# Editing a minibinder against an ArnR1-like winged helix-turn-helix protein

The target is an ArnR1-like winged helix-turn-helix domain-containing protein from Pseudaminobacter salicylatoxidans.

Target sequence: MDCIFPHEVEALEMLAGLRPRTSDAWIKLCLENLSREGLCTEGPNYRLTQAGKAYLTLVIGSLQPES

Starting binder: HKDEKALKKLINKAIRLYNKNINSFRRYLKKHRSEYSEKEIKSVFENALDNLEEALEIVKKKMVKAGMSEKEAKSITEKLFISSAKILKILLNQ

Predicted structure:
């Protein structure tokens, strides 16, 4: 979990509804990595796990001055 | 003063990011290359490099805060980035 790339955080935000959904090729790379880390379920219907929700809340809470 | 324990952990983190970048791209190509055009795959390659570059910049800044010289922190992270870029390019061209 401490090795999550910035674009993987973007993918978590997408799954949480905080970003527009995309099916671009690059998002699939990020989603597959997140699934291996347990932060989302396996595709094709990727969804946040409890761990993914917790991680995103932590990162947003520390990095999000606007809400 | 240098925080040697923190620096060792940061160097290990940089190495894990390097390996994750290579392994994730290799797995991606194996599973998904046929689903996308070559232009789309090149976009994934560029995105993978951006991911690593941005992550290593964060680690570099932390290494400096832990007492490593900026020159040394830059050298370590640049070597990892260049090595990853070369390997990803080889994988892309297979």
């Amino acid at each position: 979990m401490d090795c999550i790339f910035p674009h993987e955080v973007e993918a978590l935000e997408m799954l949480a509804g905080l970003r527009p959904r995309t099916s671009d090729a690059w998002i699939k790379l990020c989603l597959e990595n997140l699934s291996r880390e347990g932060l989302c379920t396996e595709g094709p219907n990727y969804r946040l796990t409890q761990a993914g929700k917790a991680y995103l809340t932590l990162v947003i809470g520390s990095l999000q001055p606007e809400s | 003063h240098k925080d040697e324990k923190a620096l060792k952990k940061l160097i290990n983190k940089a190495i894990r990011l390097y390996n994750k970048n290579i392994n994730s791209f290799r797995r991606y190509l194996k599973k998904h290359r046929s689903e996308y055009s070559e232009k789309e795959i090149k976009s994934v390659f560029e995105n993978a490099l951006d991911n690593l570059e941005e992550a290593l910049e964060i680690v570099k800044k932390k290494m400096v805060k832990a007492g490593m010289s900026e020159k040394e922190a830059k050298s370590i992270t640049e070597k990892l980035f260049i090595s990853s870029a070369k390997i990803l390019k080889i994988l892309l061209n297979q």

All structures and binding effects here are computed, and only experiments could confirm them.

## Asn21Arg + Ser24Ala + Val44Ile + Asn47Gln

What follows from editing both binder helices at once?

Predicted affinity decreases sharply, and the starting design remains the incumbent. Originally, Val44 rests against target Ala25, Trp26 and Leu29, and Asn47 against Trp26, while Asn21 and Ser24 only graze the target. The variant cannot be placed reliably. Larger side chains may crowd the interface, but no edit can be singled out.

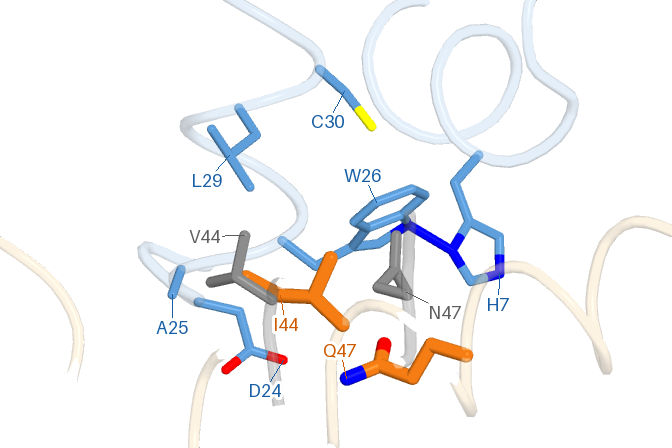
Asn47Gln and Val44Ile near target Ala25, Trp26 and Leu29, with old side chains gray, new ones orange and target residues blue. Each close-up shows one of several predicted models, with close polar atoms joined by dashes; the text follows the consensus of the predictions, so the two can differ.

## Ala6Leu

Does a larger hydrophobe early in helix 1 matter?

The predicted effect is neutral, so the incumbent stays. Neither alanine nor leucine keeps steady contact with the target here.

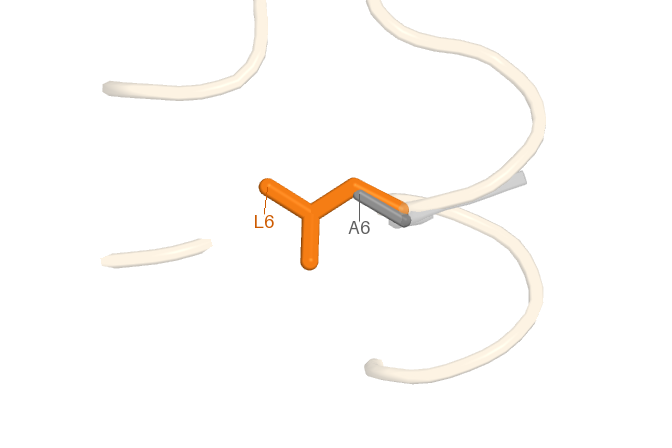
Ala6Leu, with no target residue close enough to draw.

## Lys13Tyr

How does an aromatic ring fare at this helix 1 position?

Predicted affinity is about unchanged, and the edit is dropped. Tyrosine keeps lysine's hydrogen bond to the target Asp2 backbone and adds packing against target Met1 and Cys3, while binder Lys20 also settles against Cys3. Extra contact with this terminal stretch apparently counts for little.

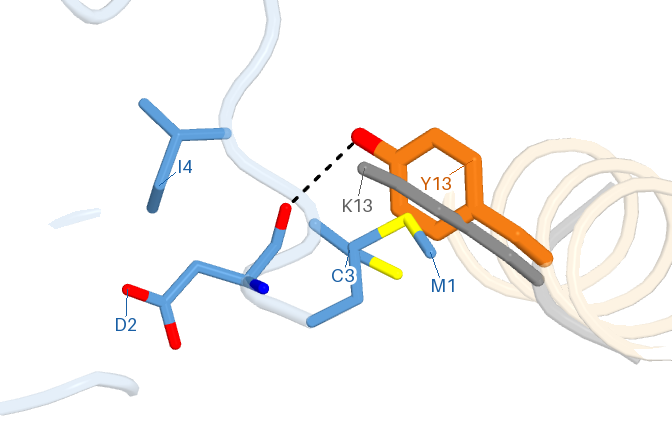
Lys13Tyr beside target Met1, Asp2, Cys3 and Ile4.

## Lys31Tyr

What does the same swap do late in helix 1?

The calculation has no real preference, so Lys31 stays. Its salt bridge to target Glu32 disappears and tyrosine finds no lasting partner, though binder Asn21 gains contact with target Phe5. The bridge seems dispensable.

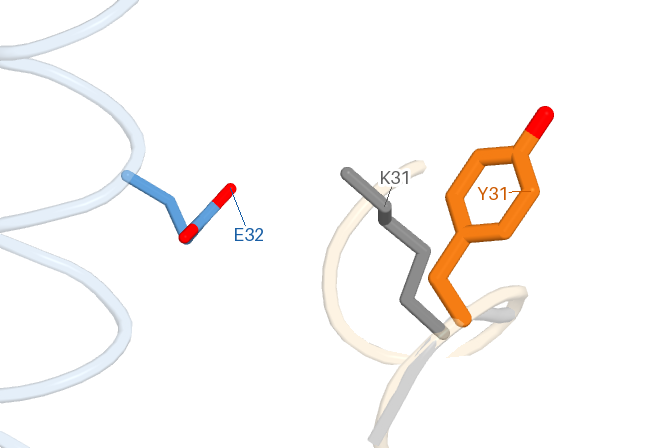
Lys31Tyr beside target Glu32.

## Arg27Lys

What happens when one positive residue replaces another in helix 1?

The variant is strongly disfavored by the calculation and is discarded. Arg27 lies against target Arg36 despite their like charges; with lysine, no dependable binding arrangement emerges. Arginines can stack their flat guanidinium groups, which lysine cannot imitate, and that may explain the loss.

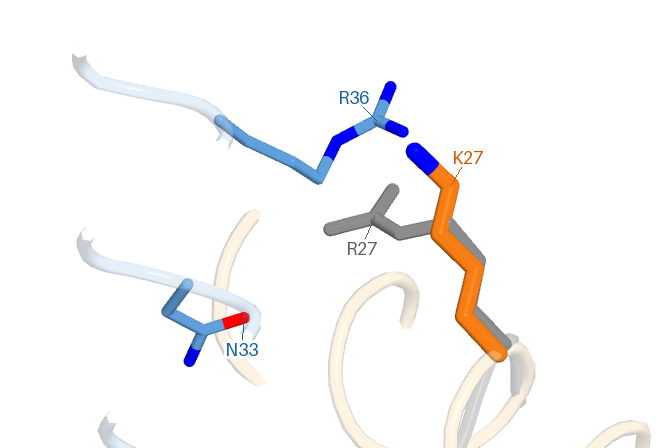
Arg27Lys, overlaid on the incumbent's pose, near target Asn33 and Arg36.

## Lys13Arg + Arg27Lys + Leu52Gln + Glu54Leu

How does Lys27 fare alongside edits in both helices?

This variant is expected to be a much weaker binder, and the incumbent stands. In the incumbent, Lys13 bonds to the target Asp2 backbone, Leu52 brushes target Phe5, and Glu54 skims target Pro6 and His7. The variant's placement is uncertain. Arg27Lys alone has the same effect, so little can be learned about its companions.

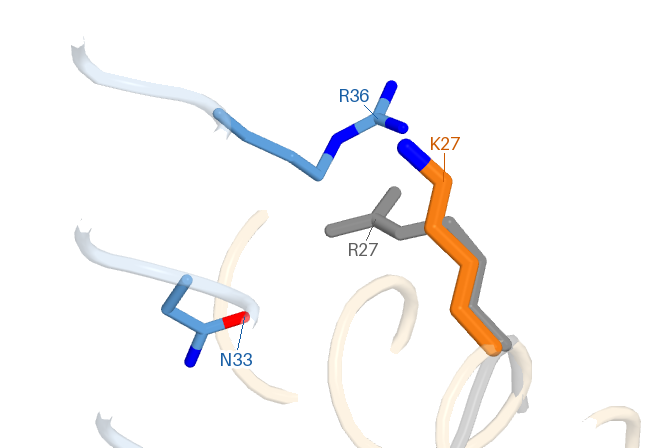
Arg27Lys, superimposed on the incumbent's pose, with target Asn33 and Arg36.

## Leu17Trp

What does tryptophan do in the middle of helix 1?

The modelled interface deteriorates severely, so Leu17 stays. Leucine nestles against target Cys3 and Phe5, whereas the tryptophan variant yields no trustworthy complex. The rigid indole is probably too large for that space.

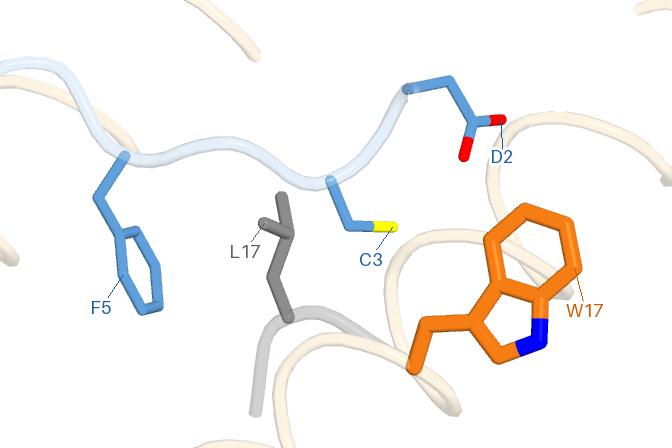
Leu17Trp, laid onto the incumbent's pose, near target Asp2, Cys3 and Phe5.

## Tyr28Phe

What comes of removing a hydroxyl from helix 1?

Predicted affinity increases greatly, and this variant becomes the incumbent. Tyrosine hydrogen-bonds to the target Ala25 backbone; phenylalanine packs against that residue instead, while keeping contact with target Lys28 and Leu29.

Elsewhere, binder Lys20 gains a salt bridge to target Glu37, binder Ala48 meets target Trp26, and binder Asp50 hydrogen-bonds to target His7, although binder Val44 leaves target Leu29. A purely nonpolar ring may let the whole binder seat better, outweighing the lost hydrogen bond.

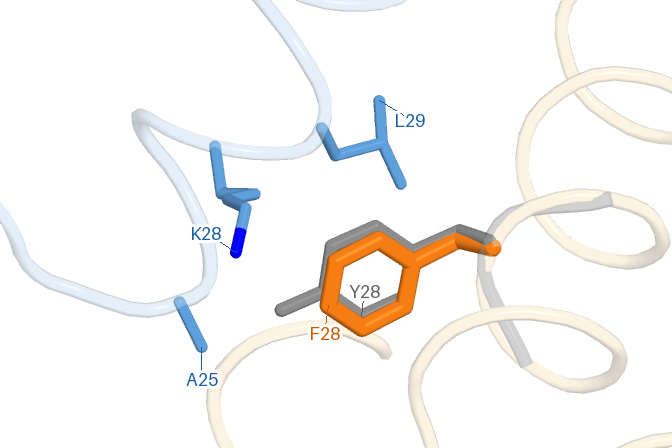
Tyr28Phe among target Ala25, Lys28 and Leu29.

## Lys13Leu + Leu17Met + Glu46Asp + Glu54Leu

How does this set, spread over both helices, compare with the new incumbent?

The predicted effect is positive, and all four edits are carried forward. Leu13 packs against target Cys3, which lysine only grazes in the incumbent. Met17 retains leucine's contacts with target Cys3 and Phe5, Leu54 rests on target Pro6 where glutamate hardly reaches, and position 46 remains out of contact. Binder Lys20 and Asp50 also gain packing on target Cys3 and His7, respectively. Better nonpolar coverage of the target's N-terminal region may help, but the credit belongs to the set.

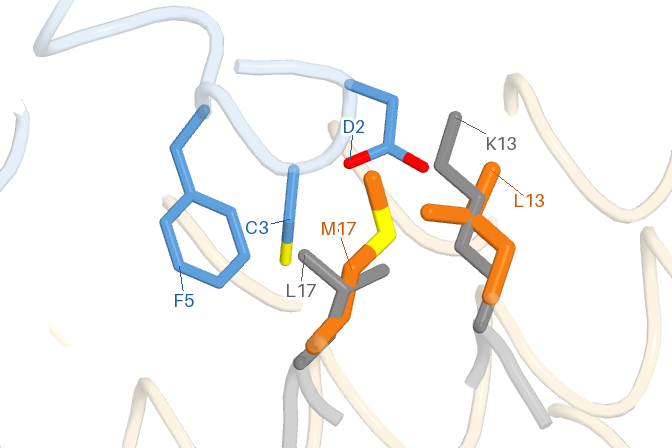
Leu17Met and Lys13Leu near target Asp2, Cys3 and Phe5.

## Asn21Val + Arg27Trp + Phe28Met + Val44Tyr

What results from these hydrophobic and aromatic replacements across both helices?

Predicted affinity drops steeply, and the set is rejected. In the incumbent, Asn21 touches target Phe5, Arg27 meets target Arg36, and Phe28 and Val44 cover the target patch around Ala25. The variant has no credible placement. Losing Arg27 is a plausible cause, though any of the edits could contribute.

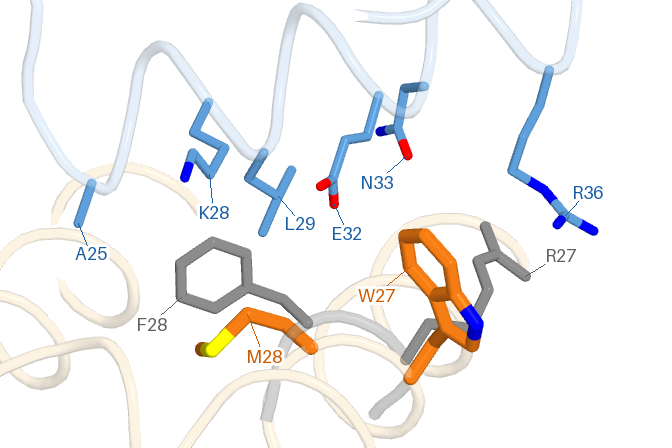
Arg27Trp and Phe28Met, overlaid on the incumbent's pose, near target Ala25, Lys28, Leu29 and Arg36.

## Met17Leu

What happens when position 17 returns to leucine?

The modelled interface is about as good as before, and Met17 stays. Both side chains contact target Cys3 and Phe5. A medium-sized aliphatic residue seems sufficient, so Leu17Met probably does not drive the earlier gain.

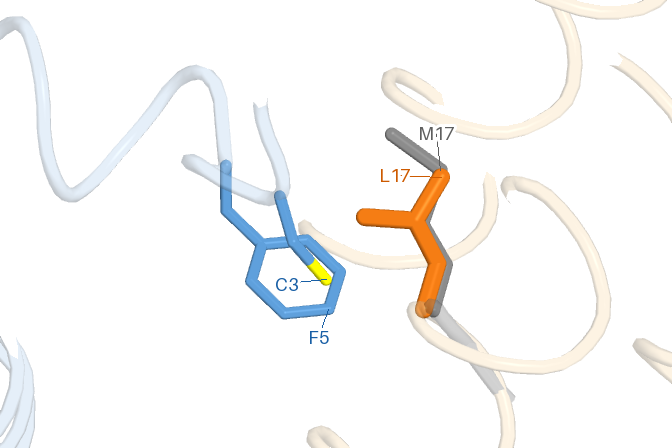
Met17Leu beside target Cys3 and Phe5.

## Leu54Ser

How does a small polar residue fare at this helix 2 position?

Predicted affinity holds roughly level, and Leu54 is retained. Serine still touches target Pro6, and binder Leu13 picks up target Met1. A large hydrophobe appears unnecessary here.

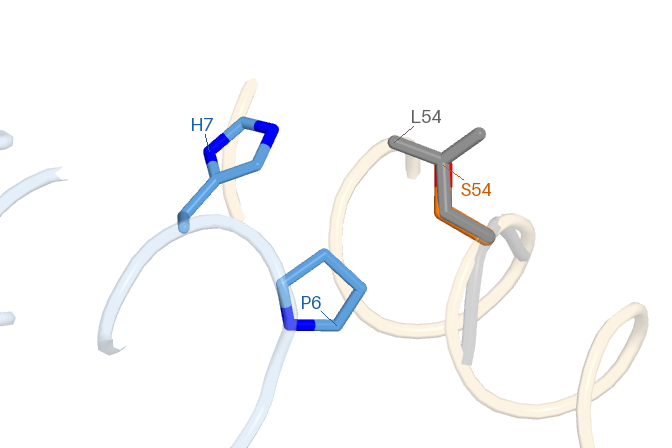
Leu54Ser near target Pro6 and His7.

## Ala48Leu

What does added bulk in the middle of helix 2 do?

The predicted effect is strongly negative, so Ala48 stays. Alanine touches target Trp26; leucine also reaches target Leu29, as does binder Ser24. However, binder Lys20 and Glu35 lose their salt bridges to target Glu37 and Lys28, respectively, and binder Asp50 loses its hydrogen bond to target His7. Leucine may act as a wedge, gaining local contact while displacing the wider interface.

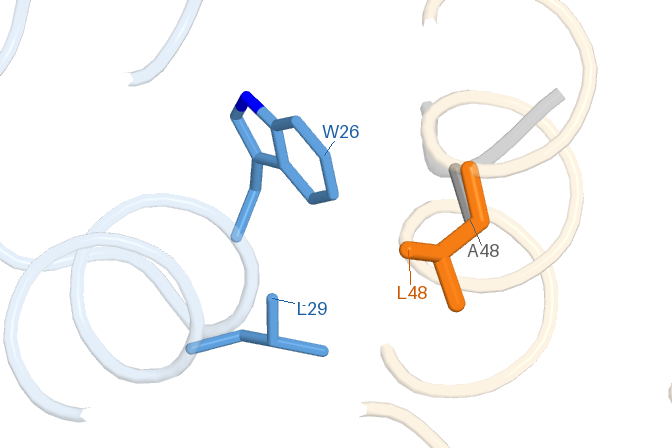
Ala48Leu beside target Trp26 and Leu29.

## Lys61Arg

Does exchanging positive residues farther along helix 2 matter?

The calculation rates the two designs about equally, and the incumbent stays. Neither residue holds a steady target contact. Binder Arg16 gains packing against target Cys3, without evident benefit.

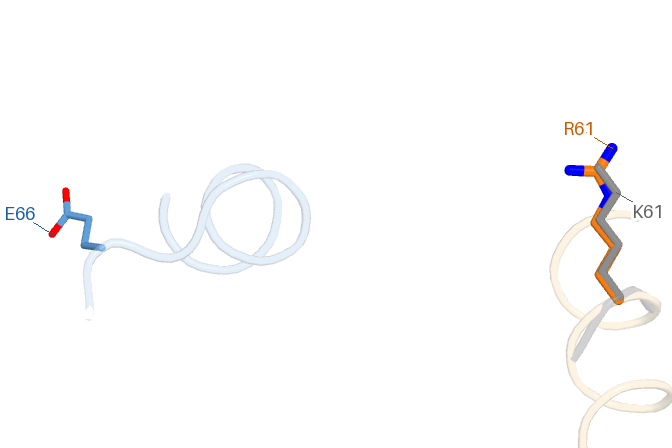
Lys61Arg with target Glu66.

## Met17Leu + Lys31Leu + Asn51Met + Leu54Tyr

How does the binder respond to this pair of edits in each helix?

A much weaker binder is expected, and the edits are dropped. Positions 17 and 54 keep their partners, while Leu31 forfeits the salt bridge to target Glu32. Met51 still touches target Phe5 and His7, but trades Trp26 for Cys30 and loses asparagine's hydrogen bond to the His7 backbone.

Binder Leu13, Ser24 and Val44 gain contacts, yet the binder-to-target links from Lys20 to Glu37, Ala48 to Trp26 and Asp50 to His7 vanish. Since the other positions tolerate single edits, Asn51Met is the leading suspect, though it is never tested alone.

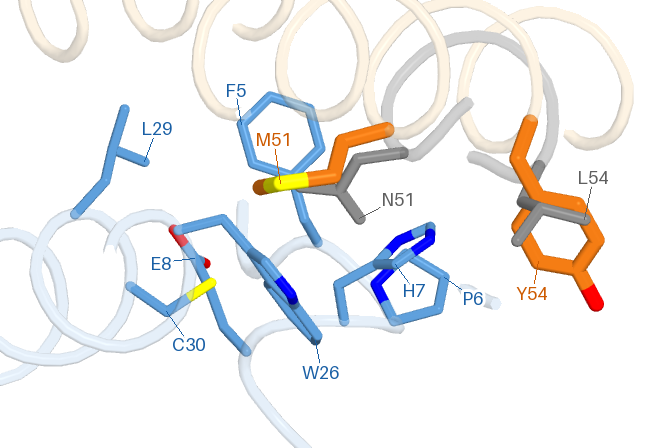
Asn51Met and Leu54Tyr near target Phe5, Pro6, His7, Trp26 and Cys30.

## Phe28Pro + Ala55Leu + Lys62Glu + Lys65Leu

What follows from a proline in helix 1 plus three edits in helix 2?

The calculation heavily disfavors the variant, leaving the incumbent in place. No convincing complex is found. Proline removes the ring covering target Ala25, Lys28 and Leu29 and may distort the helix, while leucine could crowd target Phe5, which Ala55 touches. Lys62 and Lys65 have no steady target partners to lose. The individual effects cannot be separated.

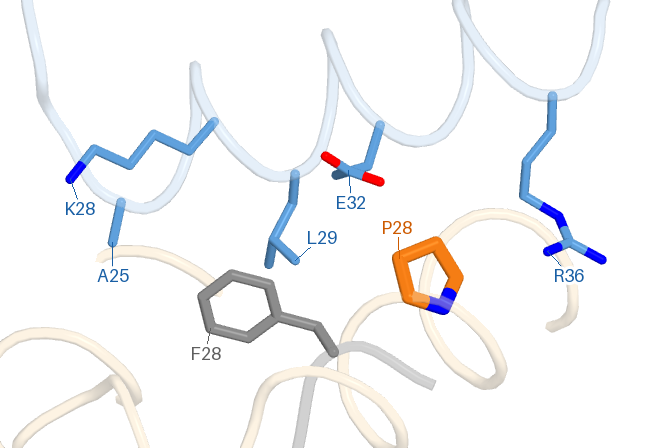
Phe28Pro near target Ala25, Lys28, Leu29, Glu32 and Arg36.

## Lys13Leu + Leu17Met + Tyr28Phe + Glu46Asp + Glu54Leu

These five edits give the best design overall, which is expected to be a much stronger binder than the start and has a confidently modelled interface.

Final binder: HKDEKALKKLINLAIRMYNKNINSFRRFLKKHRSEYSEKEIKSVFDNALDNLELALEIVKKKMVKAGMSEKEAKSITEKLFISSAKILKILLNQ

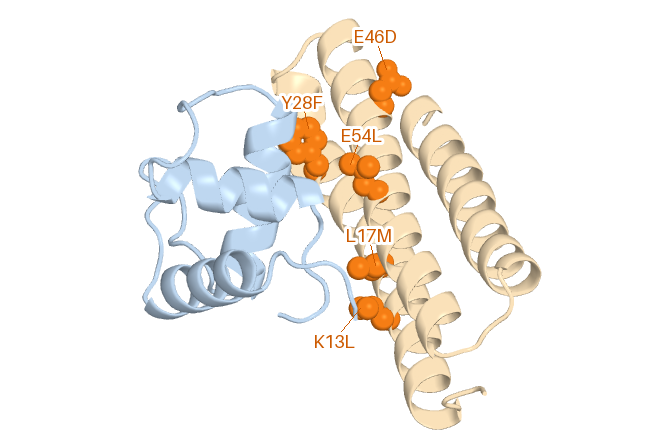
The final complex, with the target pale blue, the binder pale orange and side chains that differ from the start as orange spheres.

## What this target wants from a binder

The predictions favor close nonpolar packing on two target patches. Around target Ala25, Trp26, Lys28 and Leu29, they prefer phenylalanine to tyrosine at binder position 28, supported by Val44 and a small Ala48. Target Cys3 and Phe5 suit leucine or methionine at binder position 17, with Leu13 on Cys3 and Ala55 on Phe5.

They also favor keeping binder Arg27 against target Arg36. Binder Lys20 bridges to target Glu8 and Glu37, and binder Asp50 and Asn51 hydrogen-bond to target His7; these look worth preserving, although none is edited alone.

Avoid tryptophan at binder position 17, leucine at 48, lysine at 27 and probably proline at 28. Binder positions 6, 31, 54 and 61 tolerate the single edits tried. Throughout, an added contact is a poor guide to predicted affinity unless the rest of the interface stays seated.